# Reading a nanobody interface, one substitution at a time

Our target is a LysR family transcriptional regulator from unclassified Sphingobium, and our binder is a nanobody.

Target sequence: MMQNSHANFSSEPKPRRSQIPANQTREIEALRTFRLLWLETFVAVAFNGSITAAGKALGLNQSNATRQIQALEKWLGQKLLVRTKPVELTPVGEDFVAIAHNLLDSLADARARRKALPTDPDYIPVCQRQFEYDDSEIDPSLPKEIRQRIAARMWSF

Starting nanobody, our first reference: QVQLQESGGGLVQAGGSLRLSCAASGQIDNNYLMGWFRQAPGKEREFVALISWSGGITYYADSVQGRFTISRDNAETTVYLQMNSLKPEDTAVYYCAAIHVKDLLRNLDKAYWGQGTQVTVSS

Backbone model:
């Protein structure tokens, strides 16, 4: 049930405003209906230059592939394709295809790293390698390892 | 600017193998795919294989699927094409390319290209 999506890892605090527009909050909620197949189909069309060829590459018939593109365009509120022969991208489509491809690439790469489980006893998971607590209020005469353990206990769950 | 340098081409008998390498220098970002195209005499340059920036996604032409493998070095901007089960029909000049995702197969004149390396597969 808990989902640890994305996690904003910027250390800079975001501006806190009582009037943050609701549409920024609604942009996150819009992701609930989002389907990765929409992105796959769009990228495949851009790569192959035709909706039919993209469908073949993904195991979708032309009408299904068209529906995925239309769903993406509706979700985004922008047209991404011009139905020429071969298919062309709109200016928005040119910008979005790079975003779409990078999202797919990141997910595929992340999954590949998980399947390549390390047998190296020195392996440290990425989430553990960036492990340092603020220990500035702890007695500086103590060794750093001790200060880090004390700090960690102060901020543990 | 991006410069691409291929190596590894040569003469091989049908059924043999070759491995092509492409080293990139210059500014490439995660909006670029790298890979290989080829051009046989009298034919247009055709797509062979592309690999994504992180290496999570690969693309292959139908004619090489299952025989060729594209890969990249995690720490470098070097891309490899392992070509197995070579056929006389694979004879061509092989070009390394770096192409923006938006340009893919439609705007190849905007890609960065290597000088090409000859692959000849004899009967």
């Amino acid at each position: 049930m808990m989902q640890n999506s994305h996690a904003n890892f910027s250390s800079e605090p975001k501006p806190r405003r009582s009037q943050i527009p609701a549409n920024q909050t609604r942009e996150i909620e819009a992701l609930r209906t989002f389907r990765l197949l929409w992105l796959e189909t769009f990228v495949a069309v851009a790569f192959n230059g035709s909706i039919t060829a993209a469908g073949k590459a993904l195991g979708l018939n032309q009408s299904n592939a068209t529906r995925q593109i239309q769903a993406l365009e509706k979700w985004l509120g922008q047209k991404l394709l011009v139905r020429t022969k071969p298919v062309e991208l709109t200016p928005v489509g040119e910008d979005f295809v790079a975003i779409a491809h990078n999202l797919l690439d990141s997910l595929a790469d992340a999954r590949a790293r998980r399947k390549a489980l390390p047998t190296d006893p020195d392996y440290i998971p990425v989430c553990q390698r960036q492990f340092e607590y603020d220990d500035s209020e702890i007695d500086p005469s103590l060794p750093k390892e001790i200060r880090q353990r004390i700090a960690a206990r102060m901020w543990s769950f | 600017q991006v410069q691409l340098q291929e190596s590894g081409g040569g003469l091989v008998q049908a059924g043999g193998s070759l491995r092509l390498s492409c080293a990139a220098s210059g500014q490439i970002d995660n909006n670029y795919l790298m890979g290989w195209f080829r051009q046989a005499p009298g034919k247009e340059r055709e797509f062979v294989a592309l690999i994504s920036w992180s290496g999570g996604i690969t693309y292959y032409a139908d004619s090489v699927q299952g025989r060729f493998t594209i890969s990249r070095d995690n720490a470098e901007t070097t891309v490899y094409l392992q070509m197995n089960s070579l056929k006389p029909e694979d004879t061509a000049v092989y070009y390394c390319a770096a192409i923006h995702v938006k340009d893919l197969l439609r705007n190849l004149d905007k890609a960065y290209w290597g000088q090409g390396t000859q692959v000849t597969v004899s009967s």

Every structure and every outcome in this talk was computed, not measured: the verdicts come from scoring interfaces in predicted structures, and whether any of these designs really binds is unknown.

## Step 1: S52D

Residues are counted straight along each chain as shown. The first substitution was S52D, in the binder's CDR2 loop. In the reference, Ser52 hydrogen-bonded to the target's Asp105 and lay against it. Aspartate is not much bigger than serine, but it carries a negative charge. Pause and guess.

The calculation strongly disfavored it, and the reference stayed as it was. The model reached no trustworthy placement for the variant, so there are no new contacts to read. The likely reason is charge: an acid was placed where the partner is also an acid.

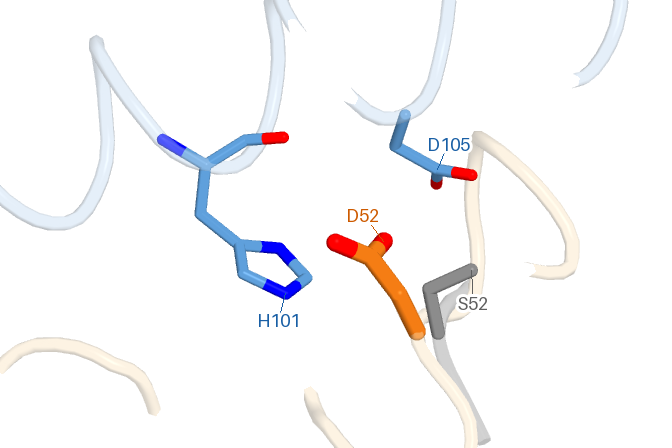
S52D laid onto the earlier design's pose, near the target's His101 and Asp105; the old side chain is gray, the new one orange and the target's residues blue. These views use one predicted model apiece and draw its polar contacts as dashes; the text goes by what most predictions agree on, which may be fewer bonds.

## Step 2: N31S, I57N, Y59L and R106I

Four substitutions came together. In CDR1, Asn31 hydrogen-bonded to the target's Asn102. In CDR2, Ile57 packed against the target's Leu104 and Asp105, while Tyr59 lay on Phe47 and His101 and hydrogen-bonded to His101. In CDR3, the Arg106 side chain hydrogen-bonded to the backbone of the target's Val87.

The set ranked far lower than the reference, which was kept. Again no dependable pose emerged. I57N probably hurt by putting a polar group where an oily one had packed, but with four changes at once the blame cannot be divided.

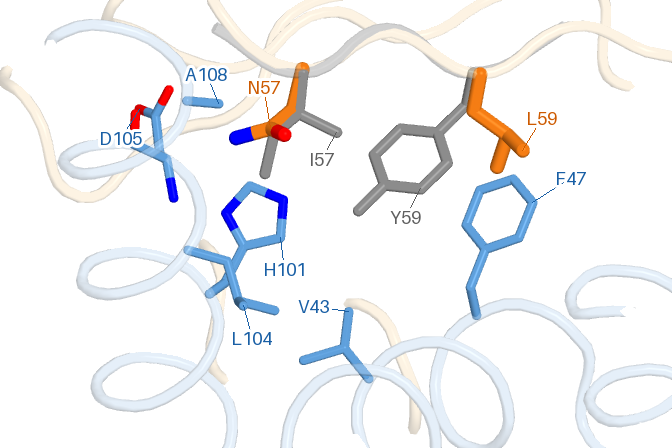
Y59L and I57N laid onto the earlier design's pose, with the target's Val43, Phe47, His101, Leu104, Asp105 and Ala108.

## Step 3: Y59H

Now a single substitution at one of those positions. Tyr59, in CDR2, still had its packing on the target's Phe47 and His101 and its hydrogen bond to His101. Histidine is smaller, but it keeps an aromatic ring.

This was predicted to be neutral, and the reference did not change. His59 held on to Phe47 but lost both contacts with His101, and the binder's Val101 no longer packed on the target's Ala98. Perhaps the retained ring on Phe47 made up for much of what was lost.

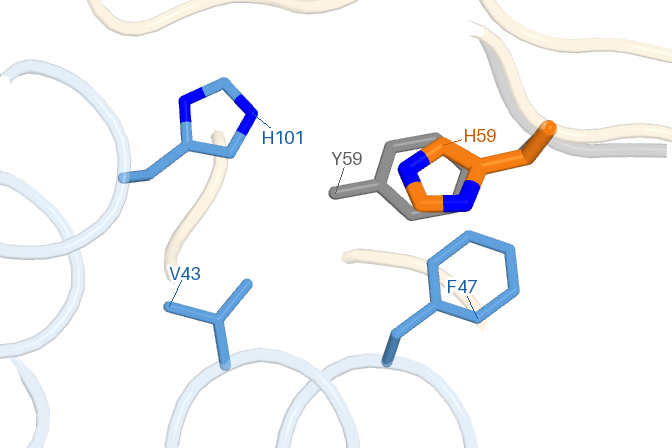
Y59H beside the target's Val43, Phe47 and His101.

## Step 4: G56A

Gly56 sits in CDR2 and has no side chain; it touched the target through a backbone hydrogen bond to Asp105. The substitution G56A added a single methyl group.

The variant scored above the reference and replaced it, so Ala56 was carried forward. The backbone hydrogen bond was gone, but Ala56 now packed on the target's Ala108 and Asp109. Nearby, Ile57 gained Ala108, and Leu33 and Val101 both gained Phe47, while Leu105 lost Phe47. A plausible reading is that the small apolar methyl filled space that glycine had left empty.

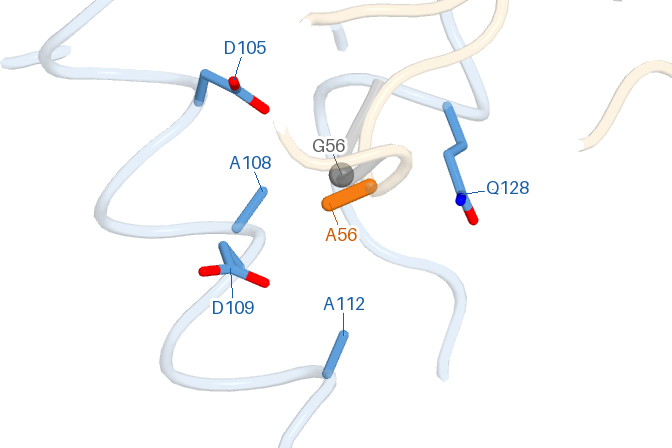
G56A with the old binder laid onto the new pose, near the target's Asp105, Ala108, Asp109, Ala112 and Gln128.

## Step 5: S54R, A56G, I57L and R106Y

Here A56G undid the previous gain, alongside three other substitutions. In CDR2, Ser54 hydrogen-bonded to the target's Asp105 through both backbone and side chain and packed on Asp109; Ile57 packed on Leu104, Asp105 and Ala108. In CDR3 of the new reference, Arg106 formed a salt bridge with the target's Glu88.

Overall, the set was predicted to be neutral, and the reference stood. Arg54 made a salt bridge with Asp105 and reached Asn102 and Ser106. Gly56 went back to its backbone hydrogen bond, and Leu57 traded Ala108 for His101. Tyr106 gave up the salt bridge but packed on Pro86, Val87 and Glu88 and hydrogen-bonded to the backbone of Val87. The pose moved too. One charge pair was gained and another lost, which may partly explain the even result, though the individual effects remain hidden.

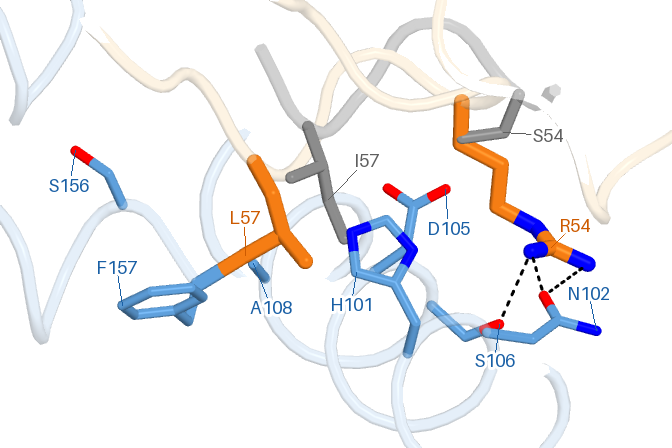
S54R and I57L, with the target's His101, Asn102, Asp105, Ser106, Ala108, Ser156 and Phe157.

## Step 6: L33Y

Leu33, in CDR1, packed on the target's Phe47. L33Y exchanged it for a larger aromatic residue with a hydroxyl group.

The modelled interaction became much weaker, and the reference was retained. Tyr33 did find partners, packing on and hydrogen-bonding to the target's His101, but it lost Phe47. The pose shifted, and with it went Tyr59's hydrogen bond to His101, Val101's packing on Val97 and Arg106's salt bridge with Glu88. The extra bulk probably disturbed its neighbors, at a cost one new hydrogen bond did not cover.

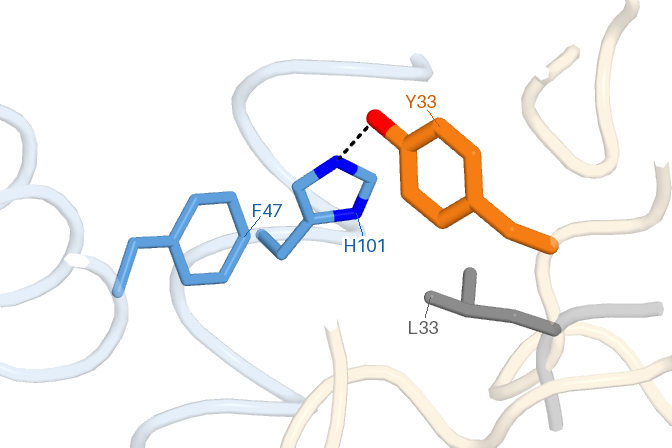
L33Y beside the target's Phe47 and His101.

## Step 7: N30K

Also in CDR1, Asn30 made only a passing contact with the target's Asn102. N30K brought a longer, positively charged side chain.

It scored level with the reference, which was left in place. Lys30 did pack on Asn102, more firmly than asparagine had. But Asn102 is uncharged, so the new charge had no opposite partner there, which may be why nothing moved.

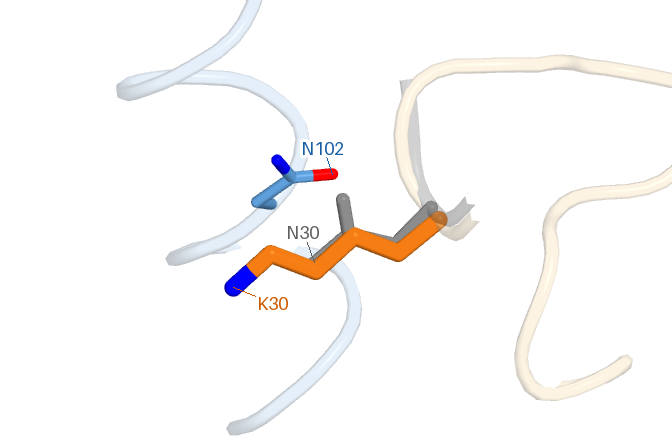
N30K with the old binder laid onto the new pose, near the target's Asn102.

## Step 8: S52G

Back to CDR2 and Ser52, with its hydrogen bond to the target's Asp105. This time the substitution, S52G, removed the side chain altogether.

It ranked lower than the reference, plainly though not drastically, and was not adopted. Gly52 only grazed His101 and Asp105, and the pose shifted. The simplest inference is that the lost hydroxyl had been a useful polar partner for Asp105.

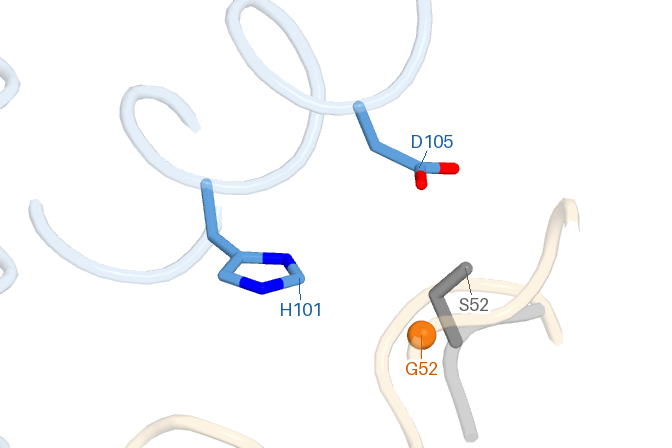
S52G beside the target's His101 and Asp105.

## Step 9: W53H, A56V, I57V and K102N

Three of these four substitutions were in CDR2. Trp53 had only a light contact with the target's Asp105; Ala56 packed on Ala108 and Asp109; Ile57 packed on Leu104, Asp105 and Ala108. The fourth was in CDR3, where Lys102 lay against Glu94.

The combination was predicted to be strongly deleterious, so the reference held. His53 touched Asp105 as lightly as before, and Val56 even added Ala112. Val57, however, kept only Asp105, and Asn102 of the binder hydrogen-bonded to the backbone of Glu94. Elsewhere, Tyr59's hydrogen bond and Arg106's salt bridge disappeared. The shorter valine at 57 may have given up useful packing, but the set cannot say how much that mattered.

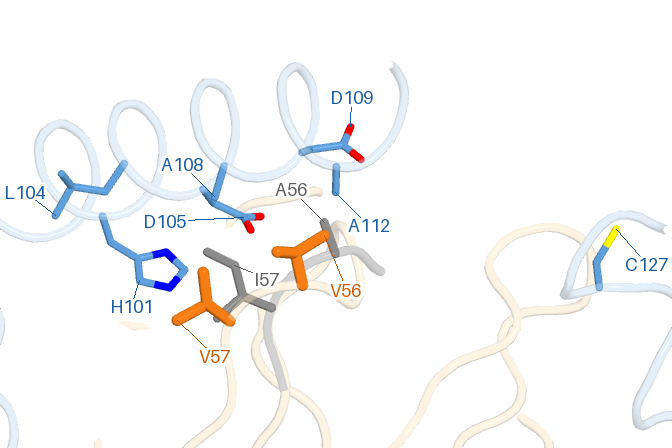
A56V and I57V, with the target's His101, Leu104, Asp105, Ala108, Asp109, Ala112 and Cys127.

## Step 10: N30K, L33I, Y59H and R106N

Two familiar substitutions returned with two new ones. In CDR1, Asn30 grazed the target's Asn102 and Leu33 packed on Phe47. In CDR2, Tyr59 packed on Phe47 and hydrogen-bonded to His101. In CDR3, Arg106 held its salt bridge with Glu88.

The calculation favored this set, and all four substitutions entered the reference. Lys30 packed on Asn102, while Ile33 and His59 both kept Phe47. Asn106 exchanged the salt bridge for a hydrogen bond to the backbone of Val87. As the pose shifted, the binder's Leu105 gained Ala46, Val87 and Glu88, though Val101 lost Phe47. That wider apolar packing by Leu105 is a reasonable explanation, but no one substitution can claim the gain.

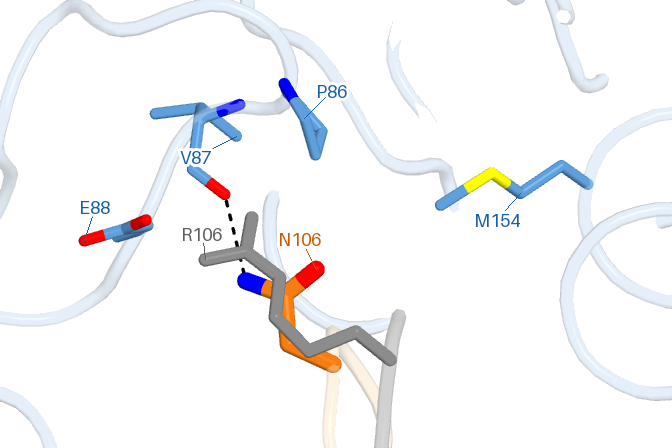
R106N with the old binder laid onto the new pose, near the target's Pro86, Val87, Glu88 and Met154.

## Step 11: S54I, I57Y, V101I and L104V

In CDR2, Ser54 had its two kinds of hydrogen bond to the target's Asp105, and Ile57 packed on Leu104, Asp105 and Ala108. In CDR3, Val101 packed on Val97, Ala98 and His101, and the binder's Leu104 packed on Phe47.

This group fell far below the reference, which remained. Ile54 kept the backbone hydrogen bond but not the side chain's. Tyr57 turned to Val43, Phe47 and Leu104, and Ile101 added Phe47. Val104 merely brushed Ala46, and Asn106 lost its hydrogen bond to Val87. Replacing the serine hydroxyl with an oily chain beside an acid probably hurt, but the other changes are tangled up with it.

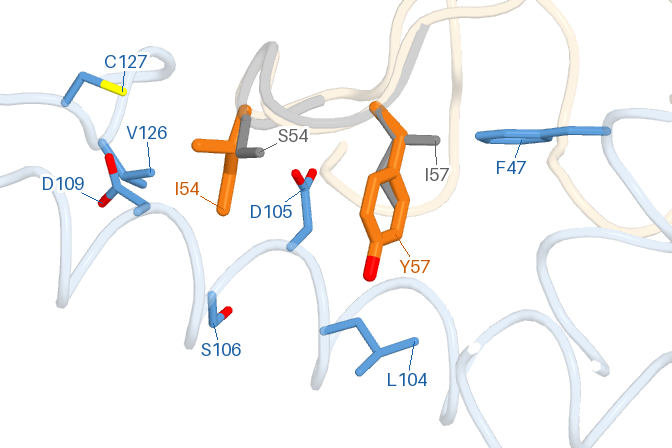
I57Y and S54I with the old binder laid onto the new pose, near the target's Phe47, Leu104, Asp105, Ser106, Asp109, Val126 and Cys127.

## Step 12: I57L

One substitution, in CDR2: Ile57, packed on the target's Leu104, Asp105 and Ala108, became leucine, its isomer.

It was predicted to be neutral, and the reference was unchanged. Leu57 touched the same three residues despite a shift in pose. Equal size and equal oiliness offer a natural explanation.

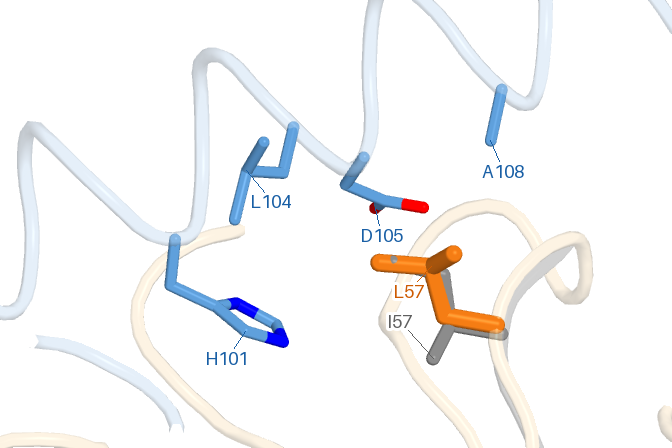
I57L beside the target's His101, Leu104, Asp105 and Ala108.

## Step 13: L50Q, A56Q, N106F and D109S

In CDR2, Leu50 packed on the target's Phe47, and Ala56 on Ala108 and Asp109. In CDR3, Asn106 hydrogen-bonded to the backbone of Val87, while the binder's Asp109 had no lasting contact.

The four together scored far below the reference, so none was kept. Gln50 lost its hold on Phe47. Gln56 added Ala112, and Phe106 packed on Val87, Glu88 and Leu89 without the hydrogen bond. Ser109 stayed clear of the target, while Leu105 lost Val87 and Glu88. A polar glutamine facing Phe47 is one likely weakness among several possible ones.

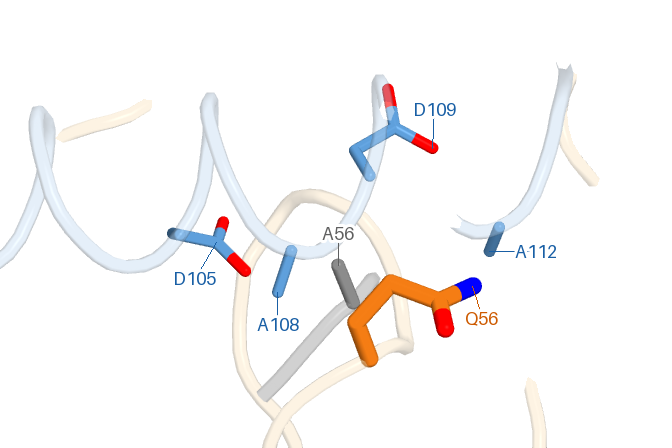
A56Q beside the target's Asp105, Ala108, Asp109 and Ala112.

## Step 14: S54D, I57L, L105Q and L108Y

Ser54 and Ile57 kept the CDR2 contacts already described. In CDR3, Leu105 packed on the target's Ala46, Gly49, Val87, Glu88 and Leu89, and Leu108 had no steady contact.

The modelled interaction weakened greatly, and the reference survived. No reliable pose came back. I57L had been neutral by itself, so suspicion falls on the others; S54D, for one, put a negative charge near Asp105.

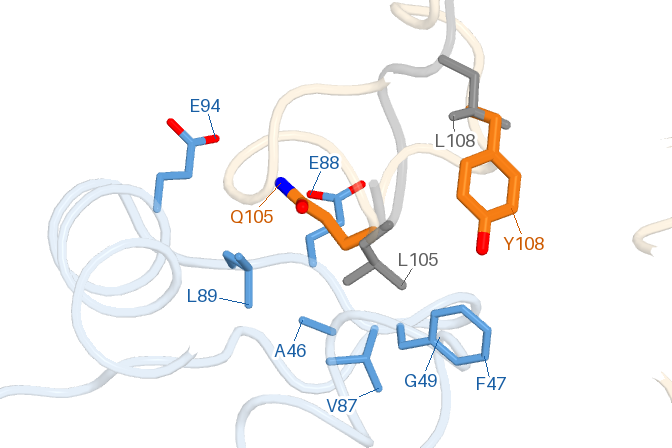
L105Q and L108Y, with the target's Ala46, Phe47, Gly49, Val87, Glu88, Leu89 and Glu94.

## Step 15: L50W

Leu50, in CDR2, packed on the target's Phe47. L50W put a large aromatic side chain in the same place.

The variant ranked higher and became the reference. Trp50 still packed on Phe47, and after a shift in pose the binder's Leu104 also packed on Ala46. Tryptophan probably offers Phe47 a broader, aromatic surface.

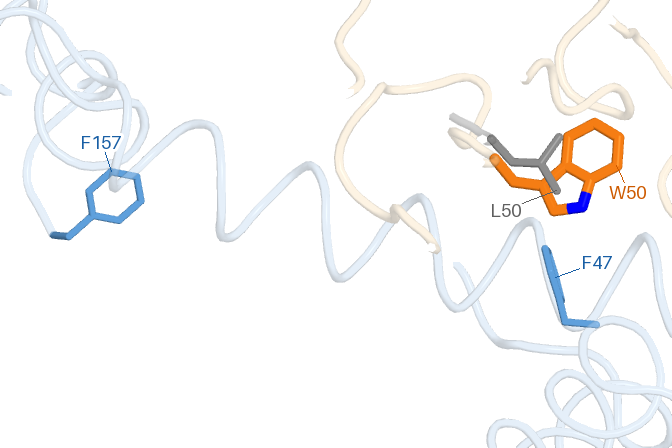
L50W beside the target's Phe47 and Phe157.

## Step 16: S52N, S54N, V101I and L105D

In CDR2, Ser52 and Ser54 both hydrogen-bonded to the target's Asp105. In CDR3, Val101 packed on Val97, Ala98 and His101, and Leu105 packed on the stretch from Ala46 to Leu89 described earlier.

The calculation disfavored this set heavily, and the reference was kept. No trustworthy pose was found. L105D probably contributed, since it swapped an oily side chain for a negative one near Glu88, but its share is unknown.

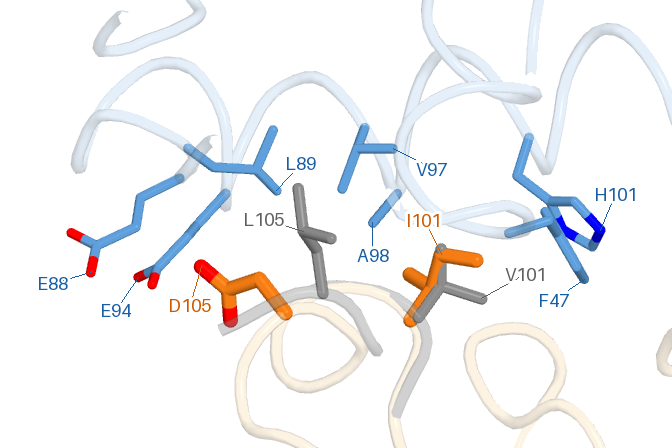
L105D and V101I laid onto the earlier design's pose, with the target's Phe47, Glu88, Leu89, Glu94, Val97, Ala98 and His101.

## Step 17: S52E

Ser52 once more, with its hydrogen bond to the target's Asp105. S52E supplied a longer acid.

It scored below the reference and was not adopted. Glu52 packed on Phe47 and His101 and hydrogen-bonded to His101, yet its charge sat close to Asp105, and Ile57 lost Leu104 and Asp105. Repulsion between like charges is the likely cost.

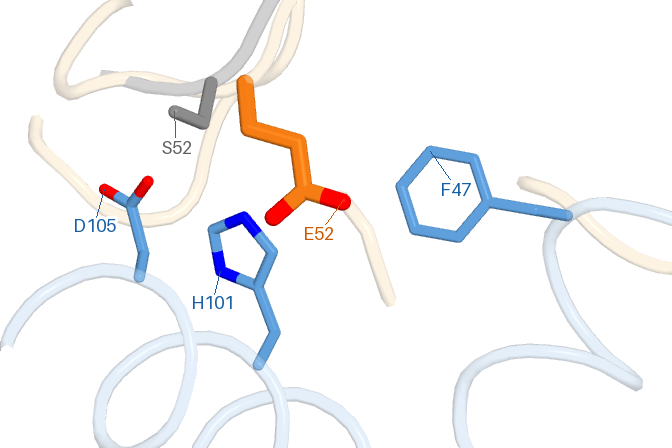
S52E beside the target's Phe47, His101 and Asp105.

## The design that came out on top

The highest-ranked design was the one from step 15, carrying N30K, L33I, L50W, G56A, Y59H and R106N. It was predicted to be far better than the start, with a confidently modelled interface.

Final nanobody sequence: QVQLQESGGGLVQAGGSLRLSCAASGQIDKNYIMGWFRQAPGKEREFVAWISWSGAITHYADSVQGRFTISRDNAETTVYLQMNSLKPEDTAVYYCAAIHVKDLLNNLDKAYWGQGTQVTVSS

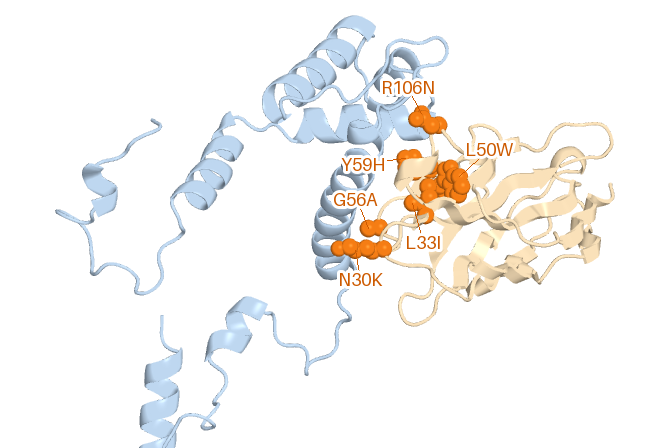
The whole final complex, with the target pale blue, the binder pale orange and the side chains that differ from the start shown as orange spheres.

## What this target wants from a binder

The predictions favor an oily, partly aromatic patch around the target's Phe47. Tryptophan at 50 beat leucine on its own. At 33, leucine and isoleucine both served, though isoleucine was tested only in a group, and tyrosine alone was strongly disfavored. At 59, tyrosine and histidine were equivalent.

Around the target's Asp105, they favor small hydroxyl side chains. Ser52 outranked glycine, aspartate and glutamate, each tested alone, so acids are best avoided there. Ser54 looks valuable too, but its replacements came only in groups: the one with arginine was neutral, while those with isoleucine, aspartate or asparagine fell far behind.

Next door, alanine at 56 beat glycine; valine and glutamine appeared only in failing groups. Position 57 accepts isoleucine or leucine, with asparagine, valine and tyrosine doubtful for the same reason.

In CDR3, the predictions are consistent with keeping Val101, Lys102 beside Glu94, and the leucines at 104 and 105, although no substitution there was tested alone. Position 106 looks more forgiving: arginine and asparagine both appeared in references. Lys30 was neutral by itself, and Asn31 keeps a hydrogen bond to the target's Asn102 that no step tested in isolation.